Designing a minibinder against a MarR family regulator

A shallow, largely nonpolar surface edged with charges poses a familiar chemical problem: a binder must cover the greasy patch closely while also accommodating the polar rim. Here that surface belonged to a MarR family winged helix-turn-helix transcriptional regulator from Alloalcanivorax xenomutans, and the binder was a 78-residue minibinder.

Target sequence: MRELIQAVRTANHVFSQLFAEAVEPLGLPVSQAEVLLLLHEKGPLTTTALSKLTLVRPGNLTRIVDKLVSEDFLERRASHEDLRRANILLTTKGQDAAHQIQGLQQPILDWGRTVVGEQDLRRATDVLRRLAEHRGAR

Starting binder: GEEESEEERERRRSRREFYIALLQKLVELAARGEITEDEARREIESHSSRLSSSSENFAERIVSAILRAARERERERQ

Predicted starting complex, target first:
Amino acid sequence: MRELIQAVRTANHVFSQLFAEAVEPLGLPVSQAEVLLLLHEKGPLTTTALSKLTLVRPGNLTRIVDKLVSEDFLERRASHEDLRRANILLTTKGQDAAHQIQGLQQPILDWGRTVVGEQDLRRATDVLRRLAEHRGAR
Amino acid sequence: GEEESEEERERRRSRREFYIALLQKLVELAARGEITEDEARREIESHSSRLSSSSENFAERIVSAILRAARERERERQ
């Protein structure tokens, strides 16, 4: 188990560093790029849903979203019932940036698939999901 | 900071789109074994006026990593 935890930390560091290098030409902080990419993949999300998927503290996430809104990458579609339940959406500018981020990330994914066979990829993903889900079961 | 003109923003966007297309092409060729490290480096260098130094470095590194991984898998099969 200890070796698995260390391997996860090392792999996360490698992928995080590669992503930062890949998206550098966009001139966006990594945290902003990750939010744009996630909304591109999942569609509109509330701040609560986005926080769960990013594992970013709600206060920090609000700051990131506010910045992206101010730069016209995102917009909020307020709920008449509860502003805290407003959906966060990509604008056209945000969709274009997310497309570019996706294109810049793809070589990292292609490298990973060359290193790791398809069956091992599925097994590792299943194991890590079970560990994360079991921890949150309570 | 100086305010960036619309023409300057469009040039930066065009350079990013060019870089993404070039990167995707080289990665595809590397994954198929249809390009060498030297050929990829020459291709990247031939466009250096349209690329930043960090973009050139990343492109060379990721293509080399793909080629190295492909050679390692081929050795394991034999």

Nothing was measured, and every structure and effect described here came from a structure prediction model.

The site was mostly helical, spanning target residues L18 to G27 and K93 to G117. The binder's first helix lay along target D96, Q100, L104 and P107, while its third ran from E21 and A22 to W111 and T114. Each mutant was made from, and compared with, the best design so far, called the incumbent. Replacements always refer to the binder.

1. E17D+A65F. Binder E17 sat near the like-charged target D96, and A65, in the third helix, rested on target W111. Predicted binding deteriorated relative to the starting design. The mutant could not be placed reliably. Aspartate kept the negative charge and phenylalanine may have crowded W111, but their effects could not be separated.

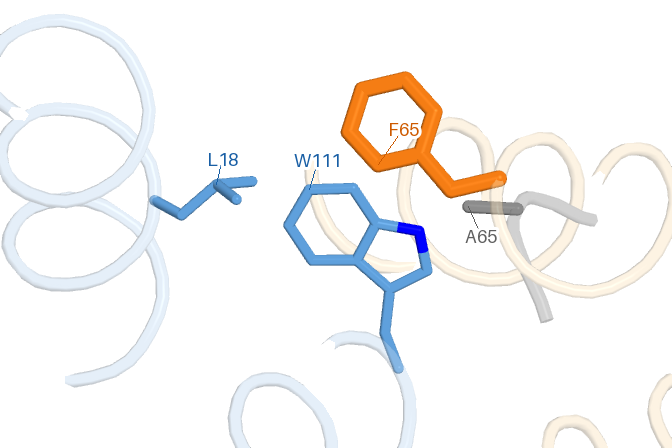
A65F beside target L18 and W111, with the old side chain gray, the new one orange and target residues blue, as in all close-ups. Dashes in these pictures mark polar contacts in a single prediction; the text counts only contacts that most of the models share.

2. E17W. This replaced only the first-helix glutamate near target D96. For binding to the target, it was predicted to be beneficial. W17 lay against target H99 and Q100, while binder R13 and R16 gained packing with target D96 and Q100, respectively. The indole probably helped both by removing a repulsion and by offering a broad face to polar side chains. This mutant became the incumbent.

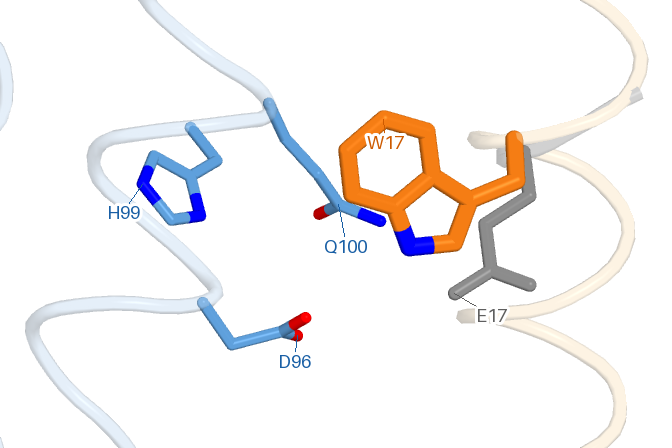
E17W with target D96, H99 and Q100.

3. F58L+I66A. In the third helix, F58 covered target E21, A22 and I108, and I66 touched target W111. Engineered into the incumbent, the pair greatly loosened predicted binding. No dependable pose emerged. Both replacements shrank nonpolar side chains, so lost packing was a plausible cause.

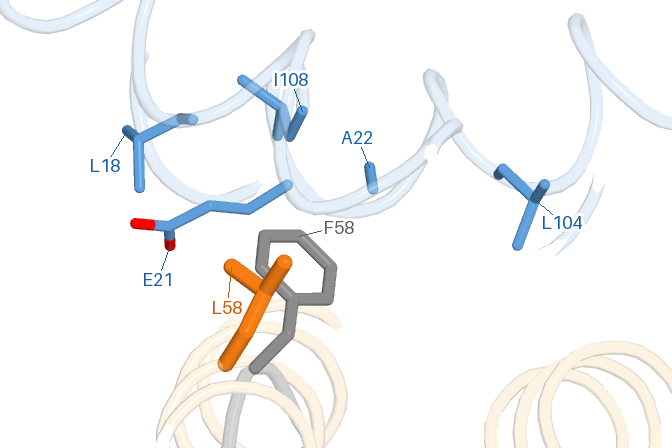
F58L among target L18, E21, A22, L104 and I108.

4. I20M+I66L. Binder I20 nestled against target Q100, G103 and L104, and I66 against W111. The model expected binding to fall sharply, and left the mutant's position uncertain. Both sites stayed hydrophobic but lost their beta branch, suggesting that shape mattered at one or both.

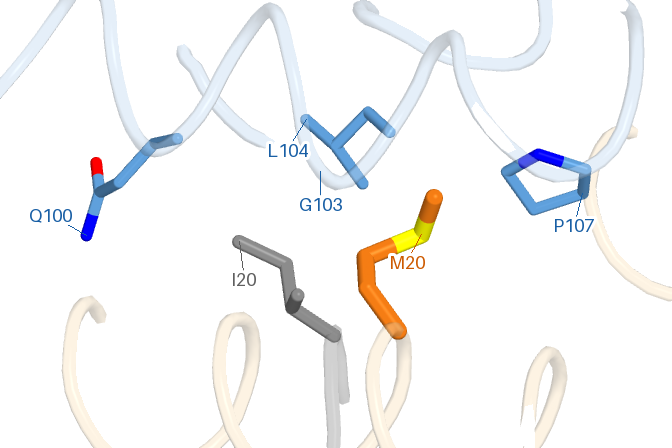
I20M, overlaid on the incumbent's pose, with target Q100, G103, L104 and P107.

5. R16Y+A69M. Binder R16 lay across target P25, L26 and Q100 and hydrogen-bonded to Q100; A69 met target T114 and V115. Predicted binding deteriorated badly, and no new contacts could be trusted. A rigid ring at 16 or a long side chain at 69 may have fitted poorly.

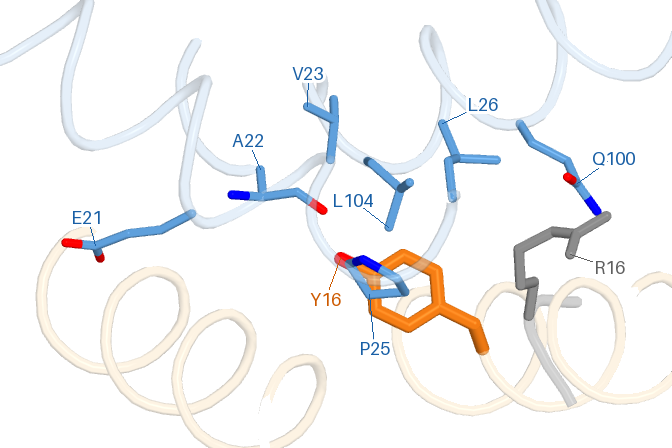
R16Y, overlaid on the incumbent's pose, near target P25, L26, Q100 and L104.

6. V27Y+F58H. Binder V27 touched target P107 and D110, and F58 sat over E21, A22 and I108. The combination was predicted to be strongly detrimental to binding, with no convincing placement. Tyrosine added considerable bulk and histidine brought polarity to a mostly nonpolar contact; either could have been responsible.

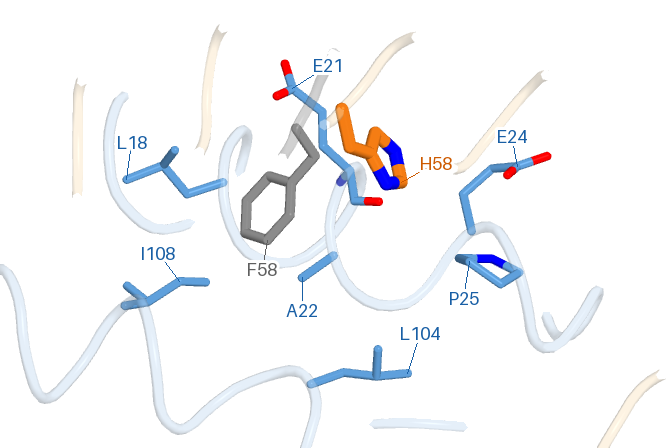
F58H, overlaid on the incumbent's pose, near target E21, A22, L104 and I108.

7. F58Y. This added just a hydroxyl to the ring covering target E21, A22 and I108. Introduced into the incumbent, it greatly weakened predicted binding, and the pose became unreliable. The ring may have occupied a snug space with neither room nor a hydrogen-bonding partner for the hydroxyl.

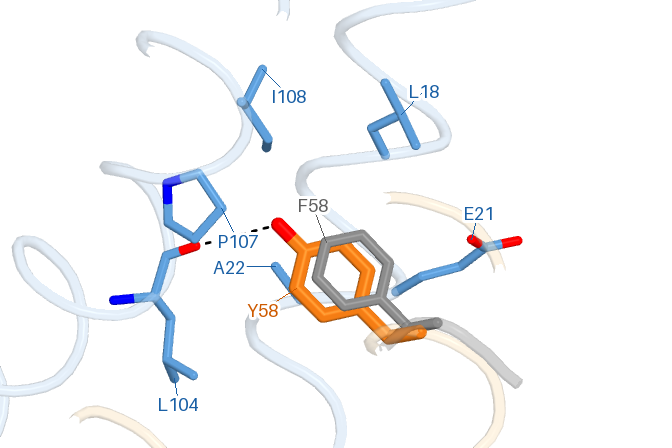
F58Y among target L18, E21, A22, L104, P107 and I108.

8. R16L+S54P. Besides its contacts with target P25 and L26, binder R16 hydrogen-bonded to Q100, and S54 did the same with target E24. The model expected binding to drop steeply and settled on no clear arrangement. Neither new side chain could form those hydrogen bonds, and proline might have disturbed the third helix, so the cause remained ambiguous.

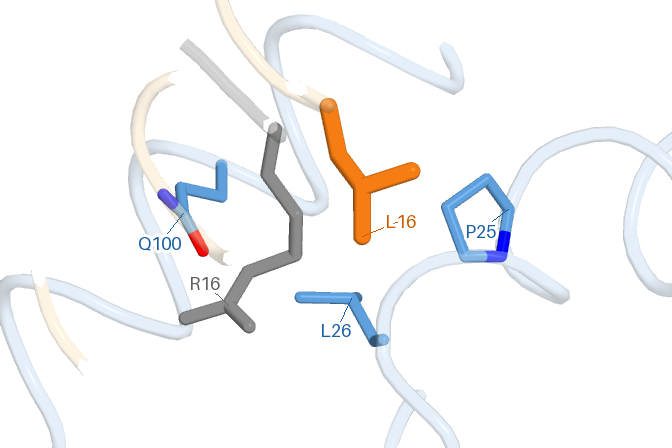
R16L, overlaid on the incumbent's pose, with target P25, L26 and Q100.

9. I66L. The isoleucine against target W111 was now replaced on its own. Computed binding deteriorated severely, without a trustworthy pose. Because leucine and isoleucine are isomers, the likely issue was where the side chain branched. This replacement alone could have accounted for mutant 4, leaving the effect of I20M unknown.

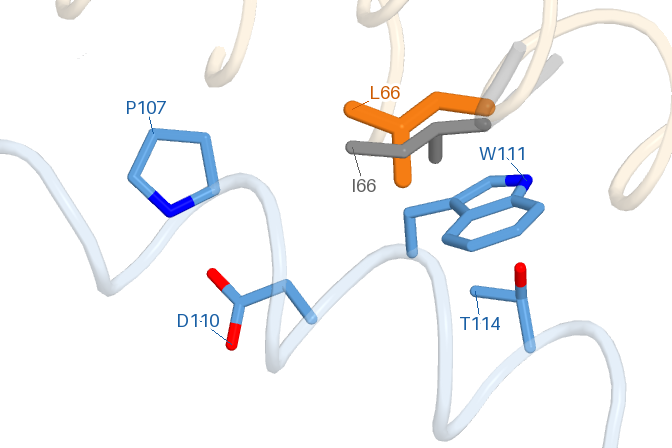
I66L with target P107, D110, W111 and T114.

10. A65L. Binder A65 presented only a methyl group to target W111. For binding, the replacement was predicted to be highly detrimental. The model could not position the mutant with confidence. Extra bulk may have been awkward in this particular incumbent, but no contacts were available to explain the loss.

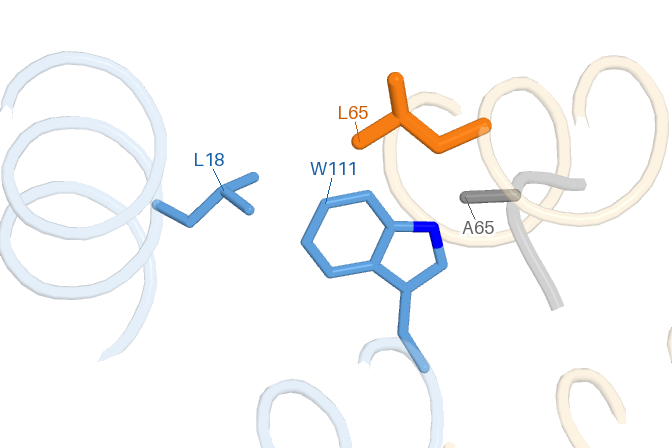
A65L beside target L18 and W111.

11. W17D+Y19F. In the first helix, W17 lay on target H99 and Q100, and Y19 touched target L104. Built into the incumbent, these replacements loosened predicted binding substantially and left the pose in doubt. Removing the indole and returning an acid near target D96 was a likely cause, although the lost tyrosine hydroxyl could also have mattered.

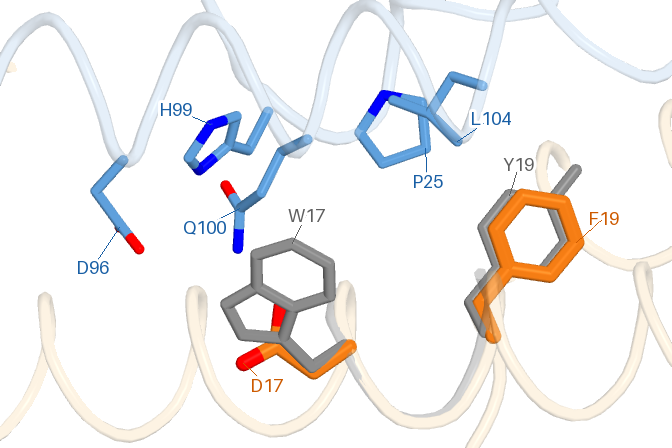
W17D+Y19F, overlaid on the incumbent's pose, with target P25, D96, H99, Q100 and L104.

12. A70V. Binder A70, late in the third helix, only grazed target T114. The model expected binding to fall a long way and offered no firm placement. So slight a contact hardly explained this, though valine is bulkier than alanine and less suited to a helix.

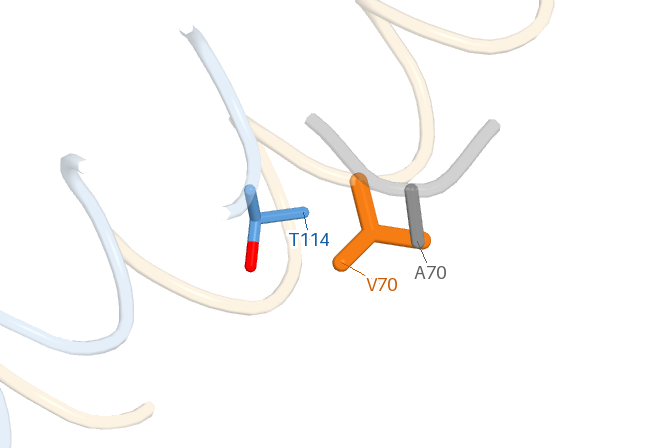
A70V, overlaid on the incumbent's pose, beside target T114.

13. A69T. Binder A69 fitted against target T114 and V115. Predicted binding deteriorated markedly, and the interface could not be resolved. Together with the methionine in mutant 5, this was consistent with the helices approaching too closely here for a larger side chain.

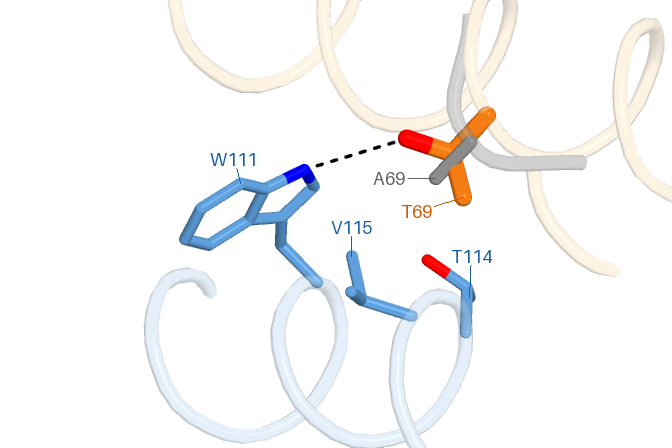
A69T with target W111, T114 and V115.

14. F58Q. An amide replaced the ring that rested on target E21, A22 and I108. This was predicted to be very harmful to binding, and no credible pose remained. Leucine, histidine, tyrosine and glutamine had now all fared poorly here, the last two as single replacements, suggesting that both the shape and the nonpolar character of phenylalanine mattered.

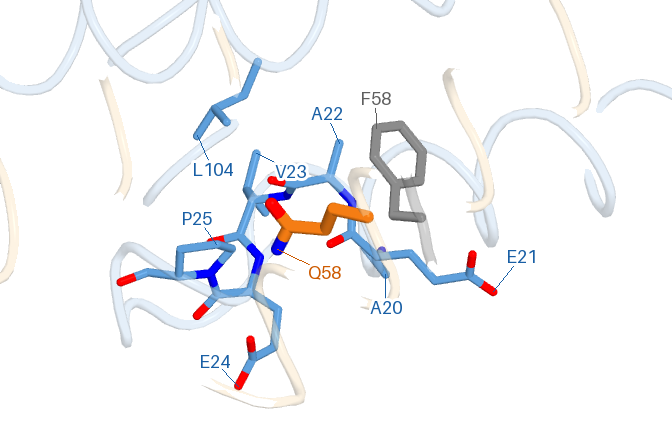
F58Q, overlaid on the incumbent's pose, near target E21, A22, P25 and L104.

15. I62E+R73K. Binder I62 contacted target P107 and W111, whereas R73 merely brushed T114. Placed in the incumbent, the pair greatly loosened computed binding, leaving the binder's location unsettled. Burying a carboxylate against nonpolar rings seemed the likelier cost, but neither replacement was tested alone.

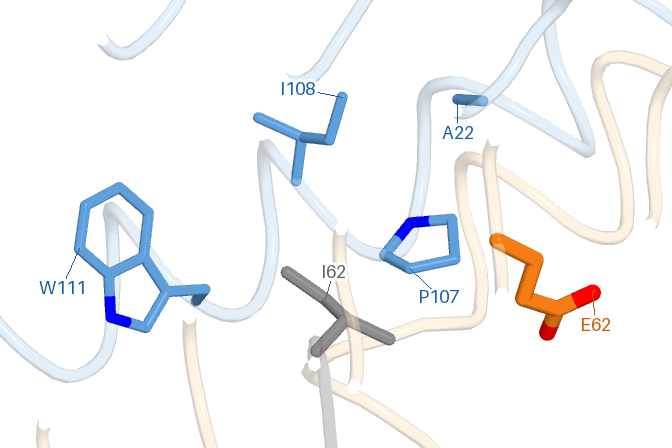
I62E, overlaid on the incumbent's pose, with target A22, P107, I108 and W111.

16. A31L. Binder A31, toward the end of the first helix, made no consistent contact with the target. The model expected binding to rise substantially. L31 reached target D110, probably lying against the carbon portion of that residue and extending the interface beyond binder V27. A position at the edge plausibly had room to grow without displacing anything. This mutant became the incumbent.

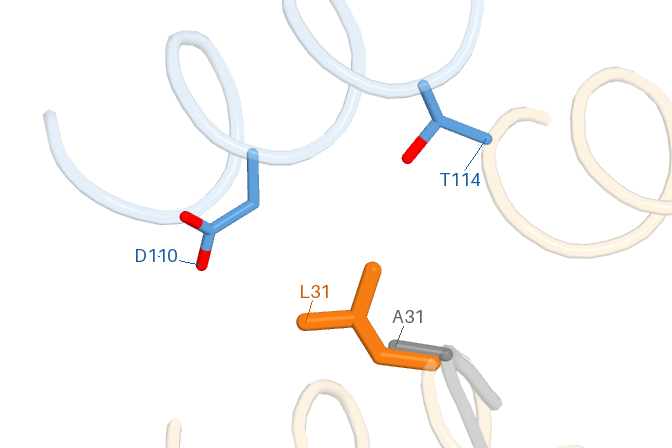
A31L with target D110 and T114.

17. R16V+A65L. Binder R16 touched target L26 and Q100, hydrogen-bonding to the latter, and A65 rested on W111. Predicted binding improved over the incumbent. V16 gave up the hydrogen bond but contacted target P25, L26, Q100 and L104, a largely nonpolar setting that probably suited valine. L65 lay on W111, binder I62 traded W111 for I108, and binder R9 came near the like-charged target K93. A65L had fared badly alone in mutant 10, so its effect apparently depended on V16, L31 or both. Neither replacement could be credited separately, and both were carried forward.

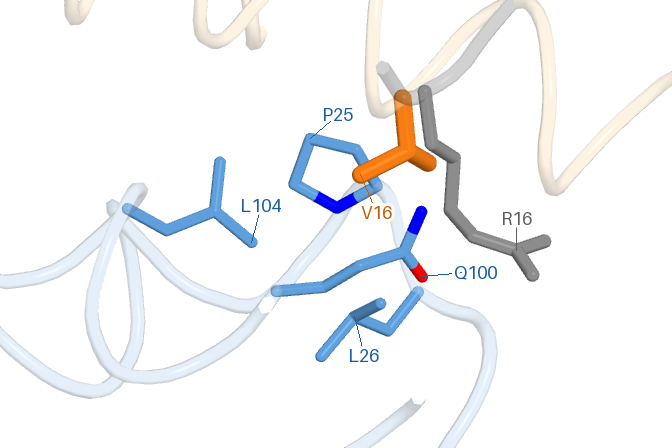
R16V among target P25, L26, Q100 and L104.

18. R9H+V16L. Binder R9 sat near target K93, and V16 lay among target P25, L26, Q100 and L104. For binding, the pair was predicted to be strongly detrimental. The pose shifted, neither H9 nor L16 kept a lasting contact, and binder R13 lost its packing with target D96 and its backbone hydrogen bond to Q100. Leucine may have fitted less well than compact valine, but as in mutant 8 it was not tested alone.

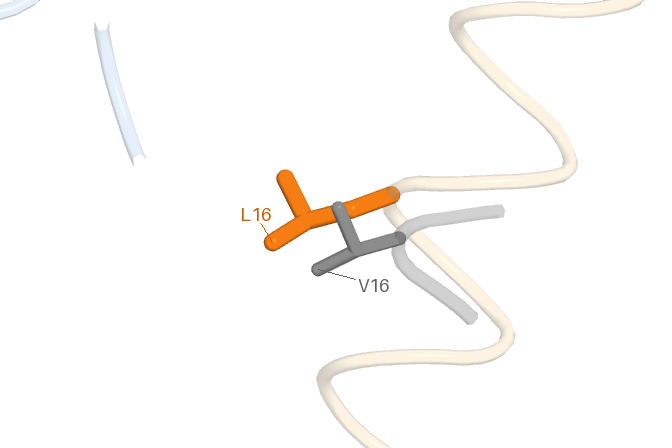
V16L, with the earlier binder overlaid on the new pose and no target residue close enough to be drawn.

The best design overall was mutant 17, carrying R16V+E17W+A31L+A65L. Its predicted binding was far better than that of the starting design, and its interface was modelled with confidence.

Final binder: GEEESEEERERRRSRVWFYIALLQKLVELALRGEITEDEARREIESHSSRLSSSSENFAERIVSLILRAARERERERQ

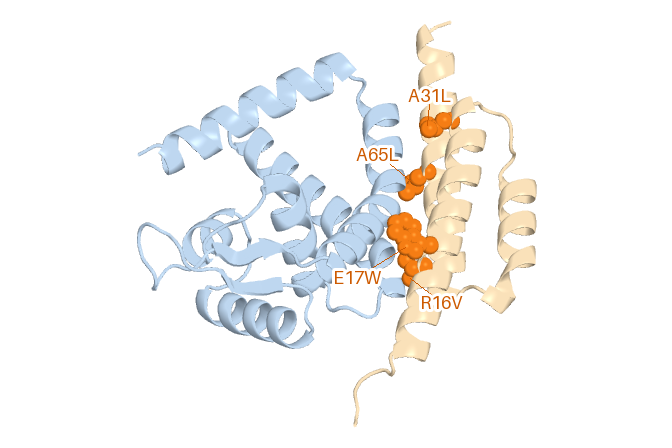
The final complex, with the target pale blue, the binder pale orange and side chains that differ from the start as orange spheres.

The predictions favored a closely fitted nonpolar face on two binder helices. On the first, this meant compact V16 against target P25, L26 and L104, aromatic W17 over H99 and Q100, and L31 reaching D110. Binder Y19, I20, L23 and V27 completed the strip from target P25 to P107 and D110, though none was varied alone. On the third helix, the predictions favored phenylalanine at 58 over target A22 and I108, isoleucine at 66 against W111, and alanine at 69 and 70 near T114. Binder I62 covered target P107 and I108, while leucine at 65 was accommodated only alongside V16 and L31.

Polar contacts lined the rim of the final model. Binder R13 and R61 formed salt bridges with target D96 and E21, S54 hydrogen-bonded to E24, and R12 and R73 bonded to the backbone of L26 and T114, respectively. Their individual worth was not isolated.

The predictions argued against an acid at binder position 17, polar groups at 58, larger side chains at 69 or 70, leucine at 66 and, less certainly, a charge at 62 or leucine at 16. They favored preserving the fit of the third helix while adding nonpolar contact along the first.